A binder for this thioesterase faces a mixed chemical problem. The site is a largely helical surface where nonpolar side chains lie among charged ones, so covering the former means displacing water near the latter. All structures and binding effects described here are predictions from a model, not experimental measurements.

Target: MTDLRAAATFSRADVVRPEWVDYNGHMGDFAYAIAFSQTVTAFMDVIGIDRAYRDATSATLYTLDMRIGYQRECHQGMALEFTLHVLAADTKRMHLYIEMHDSDGNLLAWNEQVQLHVSRASGQPKAAAFPDDMAIRIVKAAEAGATILPLAHIDKRIGLGR

Starting minibinder, 86 residues: GLEADLAELDDLVSTYPFNNPYIVEMVYLILKNMRERALEKLKKSSEAAREEAKARFKELFEKAEKRMPPEYREGFRKKREKVLAQ

Folding the sequences together gives this model.
């Protein structure tokens, strides 16, 4: 489980914000989802799915599935580092895996997502292939991301651990 | 330009293990679409320039096919043959 960060295609820094903590000063479970979603948004900008792209093409990413594994508590003001991996992709979809670490490199939480590229150019939302330049970047990212598989904790079904 | 695109595609097909049918399909479409655009840009160029481009993309398709696990080769070859017939 060590050194998954070397295979990450994207990283982002943040801090646990005041609005993310509950009465106990702990980051609420909903706030983890917010932070992971913001990380995907930042990744979208890097691969070219930004405001200009959406305006020009009427295309963006839709989240089809999302799962969070909570490992450790986070407190207001803690420095966070997110690393993002593309585990797999096809012509229209990406399977993303994201880790959130503290400043000591401890895993705080992880996130799995499936994202679908969708165009509304026809007036209705339709799955659409990634443009070629974008697809090349995604294939290269998936090459790197595949090196971290298998990941036992994401291969497990949610449950009580039979 | 074309040479930079070809170099990037060569790196792609030379390094990826092609062990996932979805990625195989993505690589096919990348090669197909980039070939189509390159040949369209060369529409008014010499026949020699167009034939050189076709030969370069043929090499890329064949290199990808050789690196594929056996279970994906026949499907990819059929798609390659259809594209290269143009």
């Amino acid at each position: 489980m060590t050194d998954l960060r070397a295979a990450a295609t994207f990283s982002r820094a943040d801090v646990v914000r005041p609005e993310w903590v509950d009465y106990n000063g702990h980051m609420g479970d909903f706030a983890y989802a917010i932070a992971f979603s913001q990380t995907v948004t930042a990744f979208m900008d890097v691969i070219g799915i930004d405001r200009a792209y959406r305006d020009a093409t009427s295309a963006t990413l839709y989240t089809l599935d999302m799962r969070i594994g909570y490992q450790r508590e986070c407190h207001q003001g803690m420095a966070l580092e997110f690393t993002l991996h593309v585990l797999a992709a096809d012509t229209k979809r990406m399977h993303l895996y994201i880790e959130m670490h503290d400043s000591d490199g401890n895993l705080l939480a992880w996130n799995e997502q499936v994202q679908l590229h969708v165009s509304r150019a026809s007036g209705q939302p339709k799955a659409a292939a990634f443009p070629d330049d974008m697809a090349i970047r995604i294939v290269k990212a998936a090459e790197a991301g595949a090196t971290i598989l298998p990941l036992a904790h994401i291969d497990k079904r949610i449950g009580l651990g039979r | 330009g074309l040479e930079a695109d070809l170099a990037e595609l060569d790196d792609l097909v030379s390094t990826y293990p092609f062990n996932n049918p979805y990625i195989v399909e993505m690589v096919y479409l990348i090669l197909k679409n980039m070939r189509e655009r390159a040949l369209e840009k060369l529409k008014k160029s010499s026949e020699a320039a167009r034939e050189e481009a076709k030969a370069r993309f043929k090499e890329l398709f064949e290199k990808a096919e050789k690196r594929m696990p056996p279970e994906y080769r026949e499907g990819f070859r059929k798609k390659r043959e259809k594209v290269l017939a143009q």

The starting design is the first lead, and the model cannot place it reliably on the target. Replacements always refer to binder residues.

## Variant 1: M26L/V27I/R37V

These three positions lie in helix 2 and have no assignable contacts. The variant is disfavored by the calculation. Its placement is also uncertain, so contacts offer no explanation.

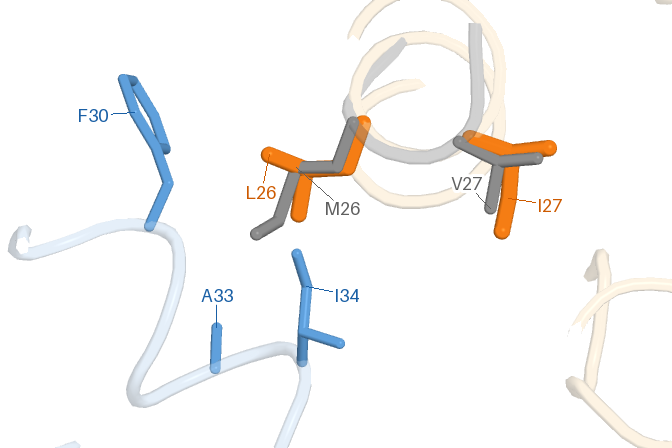
M26L/V27I near target F30, A33 and I34, with the old binder overlaid on the new pose (old side chains gray, new ones orange, target residues blue). The close-ups each come from a single predicted structure, whose polar contacts are dashed; the text goes by what most predictions agree on, which may be fewer bonds.

## Variant 2: T15Q/Y16L/N33H

T15 in helix 1, Y16 in the following loop and N33 in helix 2 have no known partners. Predicted binding is reduced, and no dependable pose emerges to show why.

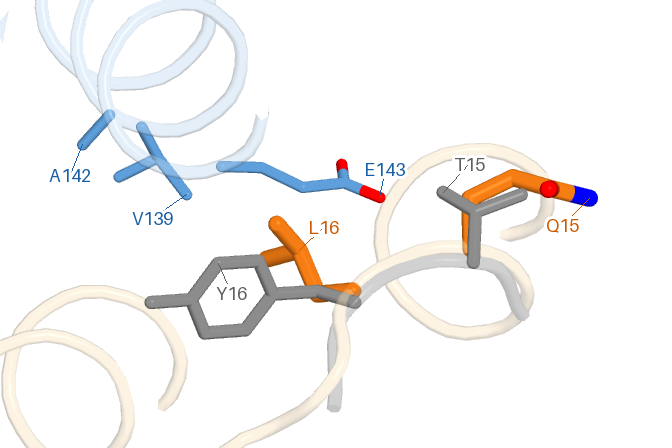
T15Q/Y16L with target V139, A142 and E143.

## Variant 3: Y16I/I23D/R37Y

Loop residue Y16 changes alongside I23 and R37 of helix 2, all without defined contacts. The predicted effect is negative. Aspartate puts a charge in place of a nonpolar group, but the unresolved pose leaves its role unknown.

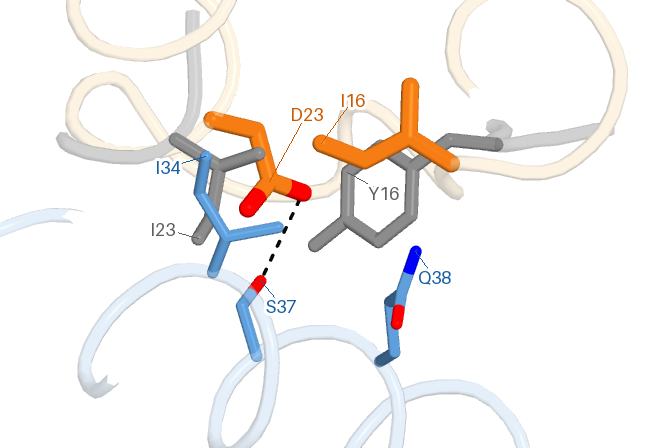
Y16I/I23D near target I34, S37 and Q38, with the old binder overlaid on the new pose.

## Variant 4: L12F/N33H/R37F

Aromatic rings replace L12 in helix 1 and N33 and R37 in helix 2, none with an established partner. Predicted affinity decreases. The added rings bring no settled interface.

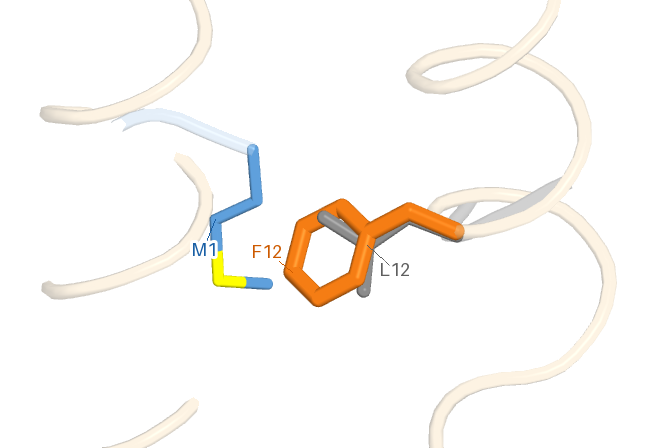
L12F near target M1, with the old binder overlaid on the new pose.

## Variant 5: L12F/L29R/R37E

Still without assigned contacts, L12 becomes aromatic while helix 2 gains a charge at 29 and reverses one at 37. The calculation disfavors this combination, whose placement remains too doubtful to interpret.

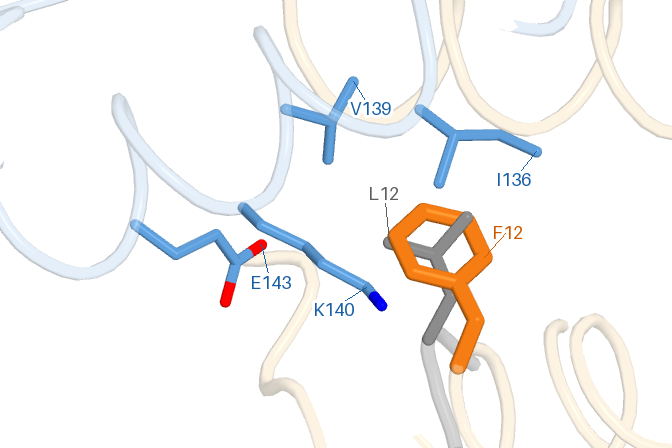
L12F with target I136, V139, K140 and E143.

## Variant 6: E59N/R80Y

Two charges are removed, E59 in helix 3 and R80 in helix 4, neither with a known partner. Predicted binding is greatly improved, and this becomes the current lead.

The binder now has a defined pose, yet neither N59 nor Y80 touches the target consistently. An indirect effect on the binder's fold is possible, but contacts do not explain the gain.

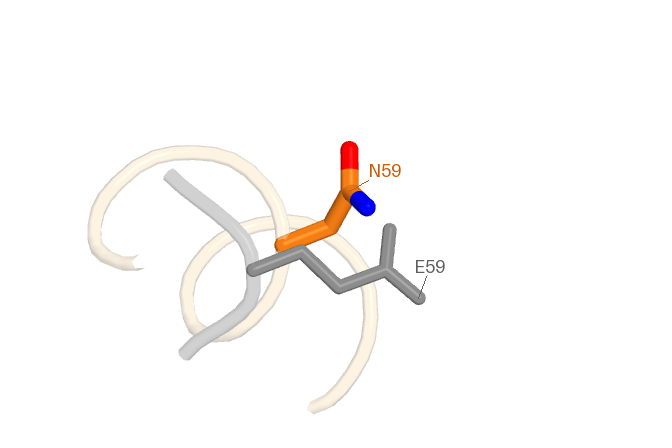
E59N, with no target residue close enough to draw.

## Variant 7: Y22F/I23V/R37E

In helix 2 of the current lead, Y22 rests against target D90, I23 meets target V139, and R37 forms a salt bridge with target D132. Predicted affinity decreases sharply.

The pose becomes uncertain. Glutamate would face a like charge at D132, a plausible cost, although the lost hydroxyl at 22 and shorter side chain at 23 may also matter.

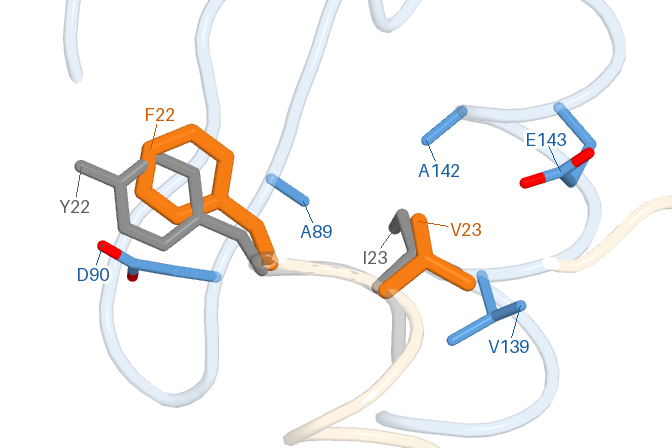
Y22F/I23V overlaid on the earlier design's pose, with target A89, D90, V139, A142 and E143.

## Variant 8: P17K/M34K/R37K

Loop residue P17 lies against target E143. In helix 2, M34 touches target D132 and I136, while R37 pairs with D132. The calculation favors the variant, making it the current lead.

K17 makes a backbone hydrogen bond to E143; unlike proline, lysine has an amide hydrogen to donate. K34 forms a salt bridge with target D133, and K37 keeps the one with D132. Together these plausibly outweigh a new like-charge approach between binder E8 and D133.

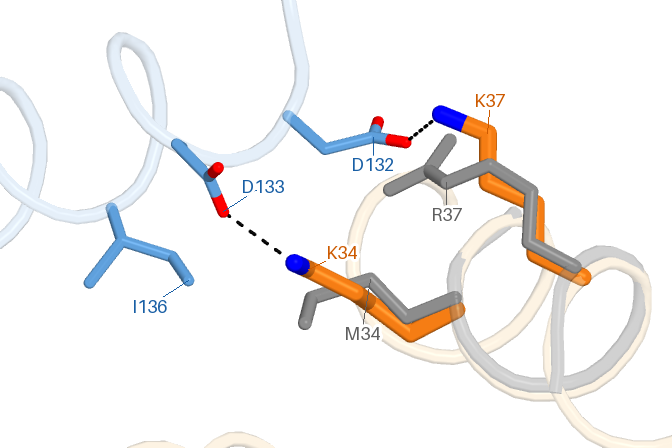
M34K/R37K with target D132, D133 and I136.

## Variant 9: Y16F/F18M/E25K

In the loop, Y16 contacts target K140 and E143, and the backbone of F18 hydrogen-bonds to E143. E25 in helix 2 only grazes target T91. The predicted effect is strongly negative.

No reliable pose remains. Methionine retains the backbone groups, so altered loop shape or the charge reversal at 25 may be responsible.

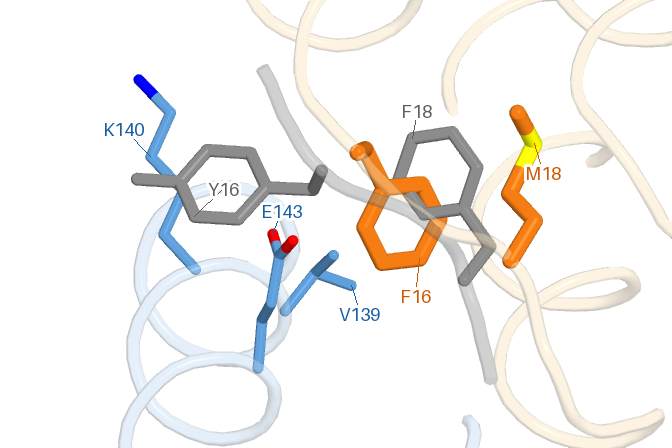
Y16F/F18M with target V139, K140 and E143.

## Variant 10: E8N/M26A

E8 in helix 1 touches target I136 and sits near the like charge of D133. M26 in helix 2 nestles among target A89, D90, T91, A135, I138 and V139. Predicted binding is much reduced.

The model no longer places the binder securely. Alanine cannot fill the space methionine occupies, which probably overwhelms any relief from neutralizing E8, though the two are not tested separately.

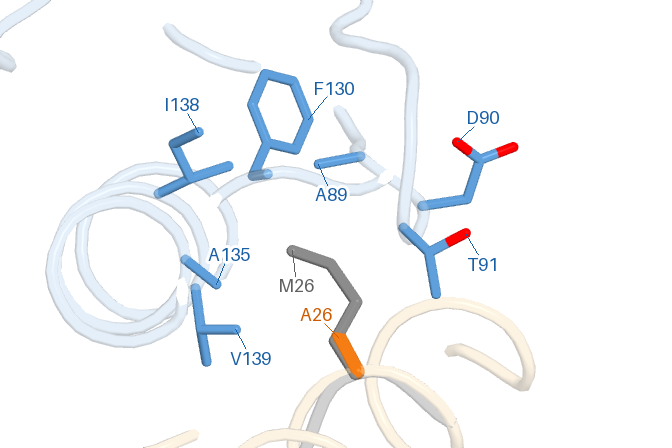
M26A overlaid on the earlier design's pose, with target A89, D90, T91, F130, A135, I138 and V139.

## Variant 11: F18R/I30V/K34Y

The F18 backbone bonds to target E143, I30 in helix 2 covers target A135 and I136, and K34 pairs with target D133. This variant is strongly disfavored by the calculation.

R18 forms a salt bridge with E143, V30 reaches only I136, and Y34 lies against D132 and I136. Binder L12 gains contact with target I136 and V139, and the E8 repulsion disappears. These gains apparently cannot offset the lost backbone bond, A135 contact and D133 pairing.

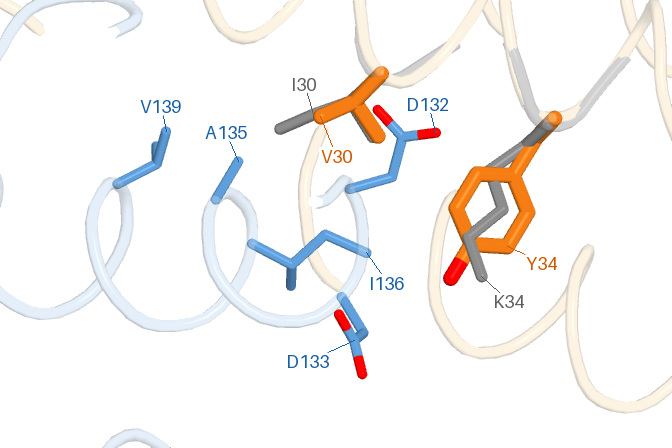
I30V/K34Y with target D132, D133, A135, I136 and V139.

## Variant 12: K17Y/K34M/M68I

K17 bonds through its backbone to target E143, K34 pairs with target D133, and loop residue M68 has no regular partner. Predicted binding is essentially unchanged, so the current lead stays.

Y17 only brushes E143, M34 touches target D132, and I68 makes no lasting contact. Binder Y16 loses contact with E143 and M26 with target I138, but F18 now leans on E143 and the E8 repulsion goes. Losses and gains may cancel, and neither lysine appears indispensable.

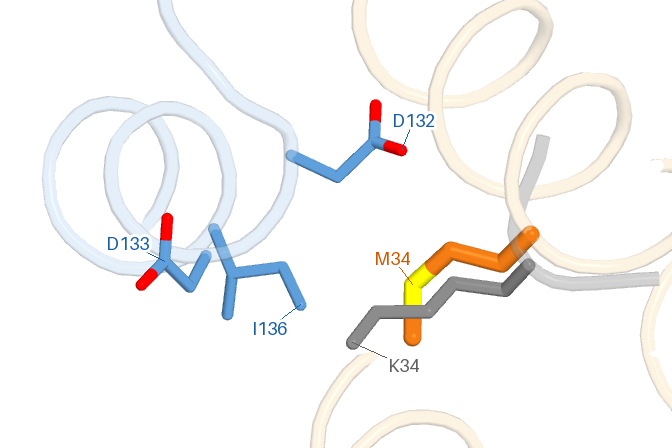
K34M with target D132, D133 and I136.

## Variant 13: S14T/A85K

Neither S14 in helix 1 nor A85 in helix 4 engages the target consistently. The predicted effect is about neutral, and the replacements are not kept. T14 and K85 also lack persistent contacts, which probably explains the tolerance.

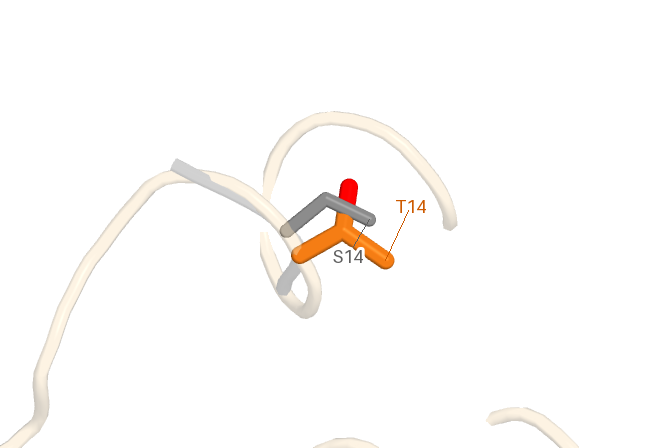
S14T, with no target residue close enough to draw.

## Variant 14: D11E/I30K/K34Q

D11 in helix 1 forms a salt bridge with target K140, I30 covers target A135 and I136, and K34 pairs with target D133. Predicted affinity decreases steeply.

The pose is no longer dependable. Since position 34 can lose its charge in variant 12, suspicion falls more on lysine at 30, which would press a charge against nonpolar surface. The longer acid at 11 could contribute too.

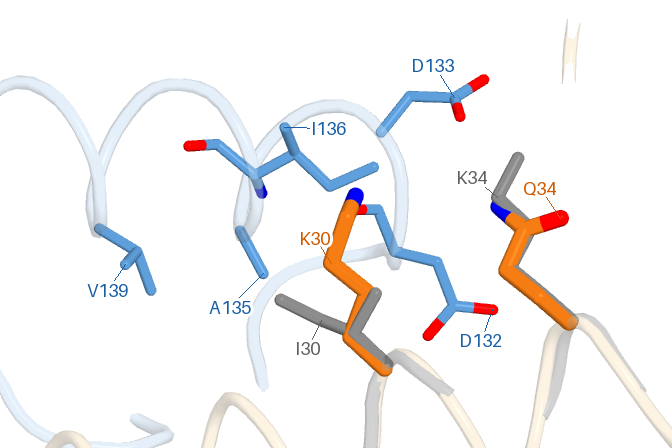
D11E/I30K/K34Q shown through I30K and K34Q, overlaid on the earlier design's pose with target D132, D133, A135, I136 and V139.

## Variant 15: N19Q/N20S/E36K

Loop residue N19 makes only marginal contact with target E143, while N20 and helix 2 residue E36 have no regular partners. Predicted binding is improved, and this becomes the current lead.

Q19 makes a backbone hydrogen bond to E143, whereas S20 and K36 stay unengaged. The loop may now fit E143 better, and K36 may suit the acidic surface at long range, but no replacement is isolated.

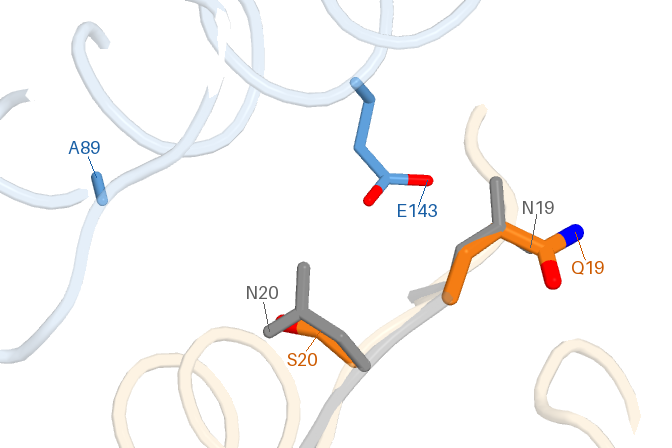
N19Q/N20S with target A89 and E143.

## Variant 16: L9W/D11T/L12I

In helix 1, L9 skims target I136, D11 pairs with target K140, and L12 rests against K140. The calculation disfavors the variant by a wide margin.

The binder adopts a different pose: W9 hydrogen-bonds to target D50, I12 meets target D45, and T11 has no steady partner. Added bulk and the lost salt bridge may together undermine the earlier arrangement.

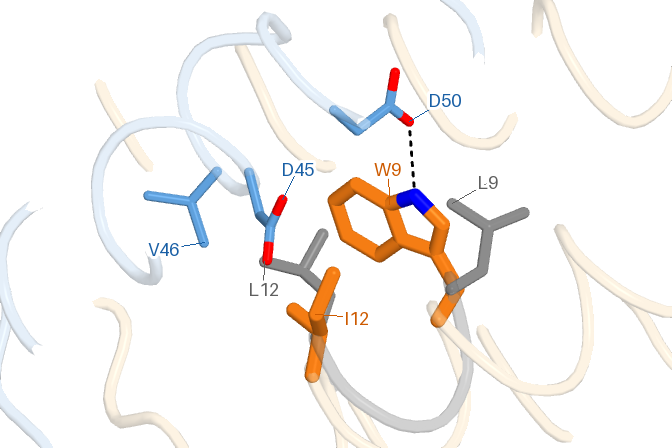
L9W/L12I near target D45, V46 and D50, with the old binder overlaid on the new pose.

## Variant 17: Y16F/Y22P/L29P

Y16 contacts target K140 and E143, while in helix 2 Y22 meets target D90 and L29 meets target T91. Predicted binding is greatly reduced.

F16 and P22 keep those partners, but P29 leaves T91 and just grazes target D132. Proline disrupts helical hydrogen bonding, so distortion around 29 is a likely cause. Y16F also appears in variant 9, and a cost from its missing hydroxyl cannot be excluded.

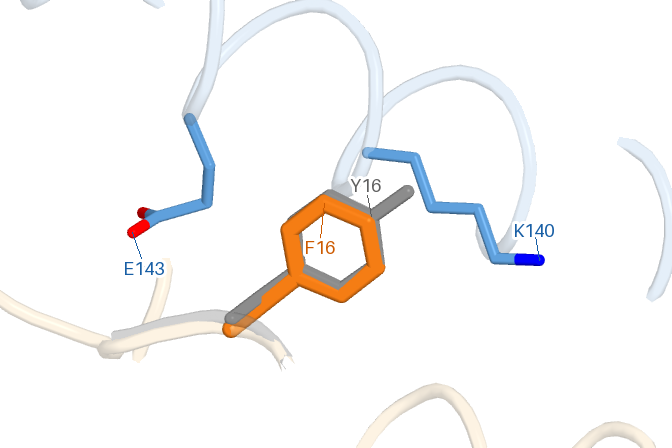
Y16F with target K140 and E143.

## Variant 18: L9R/D11W/F18M

L9 lightly touches target I136, D11 pairs with target K140, and F18 lies against target V139 while its backbone bonds to E143. The predicted effect is strongly negative.

Placement becomes uncertain again. Tryptophan cannot form the K140 salt bridge and methionine removes the ring beside V139; either, or the new charge at 9, could be responsible.

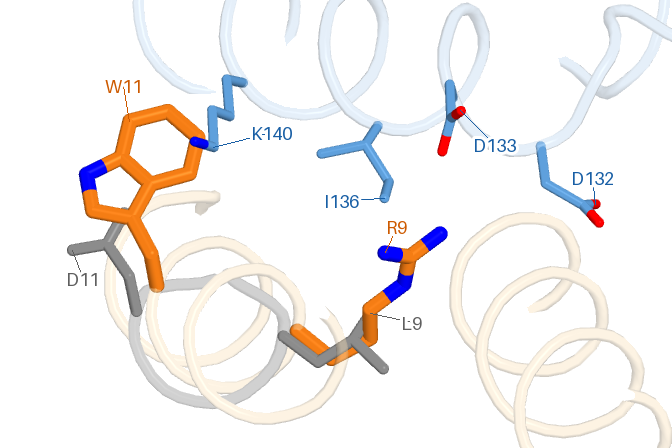
L9R/D11W overlaid on the earlier design's pose, with target D132, D133, I136 and K140.

## What the target wants

The best design is variant 15, carrying E59N/R80Y, P17K/M34K/R37K and N19Q/N20S/E36K. Its predicted binding is far better than the starting design's, and its interface is modelled with confidence.

Final sequence: GLEADLAELDDLVSTYKFQSPYIVEMVYLILKNKRKKALEKLKKSSEAAREEAKARFKNLFEKAEKRMPPEYREGFRKKYEKVLAQ

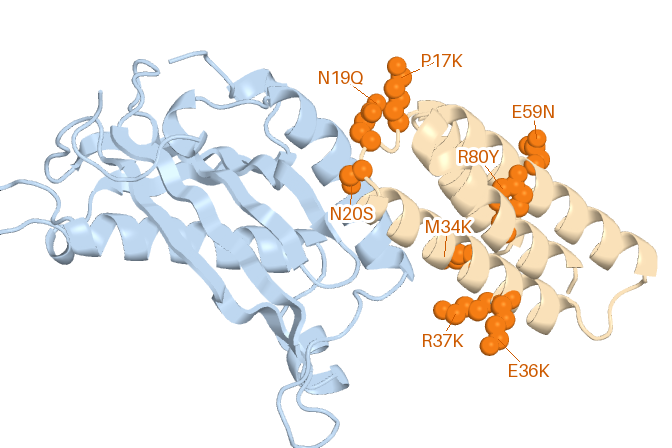
The final complex, with the target pale blue, the binder pale orange and side chains that differ from the start as orange spheres.

The predictions favor a nonpolar center on binder helix 2, with I23, M26 and I30 covering target A89, A135, I136, I138 and V139, flanked by Y22 against target D90 and L29 against T91. Around it they favor complementary polar groups: binder D11 for target K140, N33 and K37 for target D132, and, less strictly, K34 for target D133. The loop presents aromatic Y16 and F18, with backbone hydrogen bonds from positions 17 to 19 to target E143. N59 and Y80 accompany the large predicted gain without evident contacts and are worth keeping.

Because replacements come in groups, the cautions are inferences. The predictions argue against shrinking or charging the nonpolar center, placing an acid at 37, removing the acid at 11, altering the loop's aromatic residues, or putting proline within helix 2.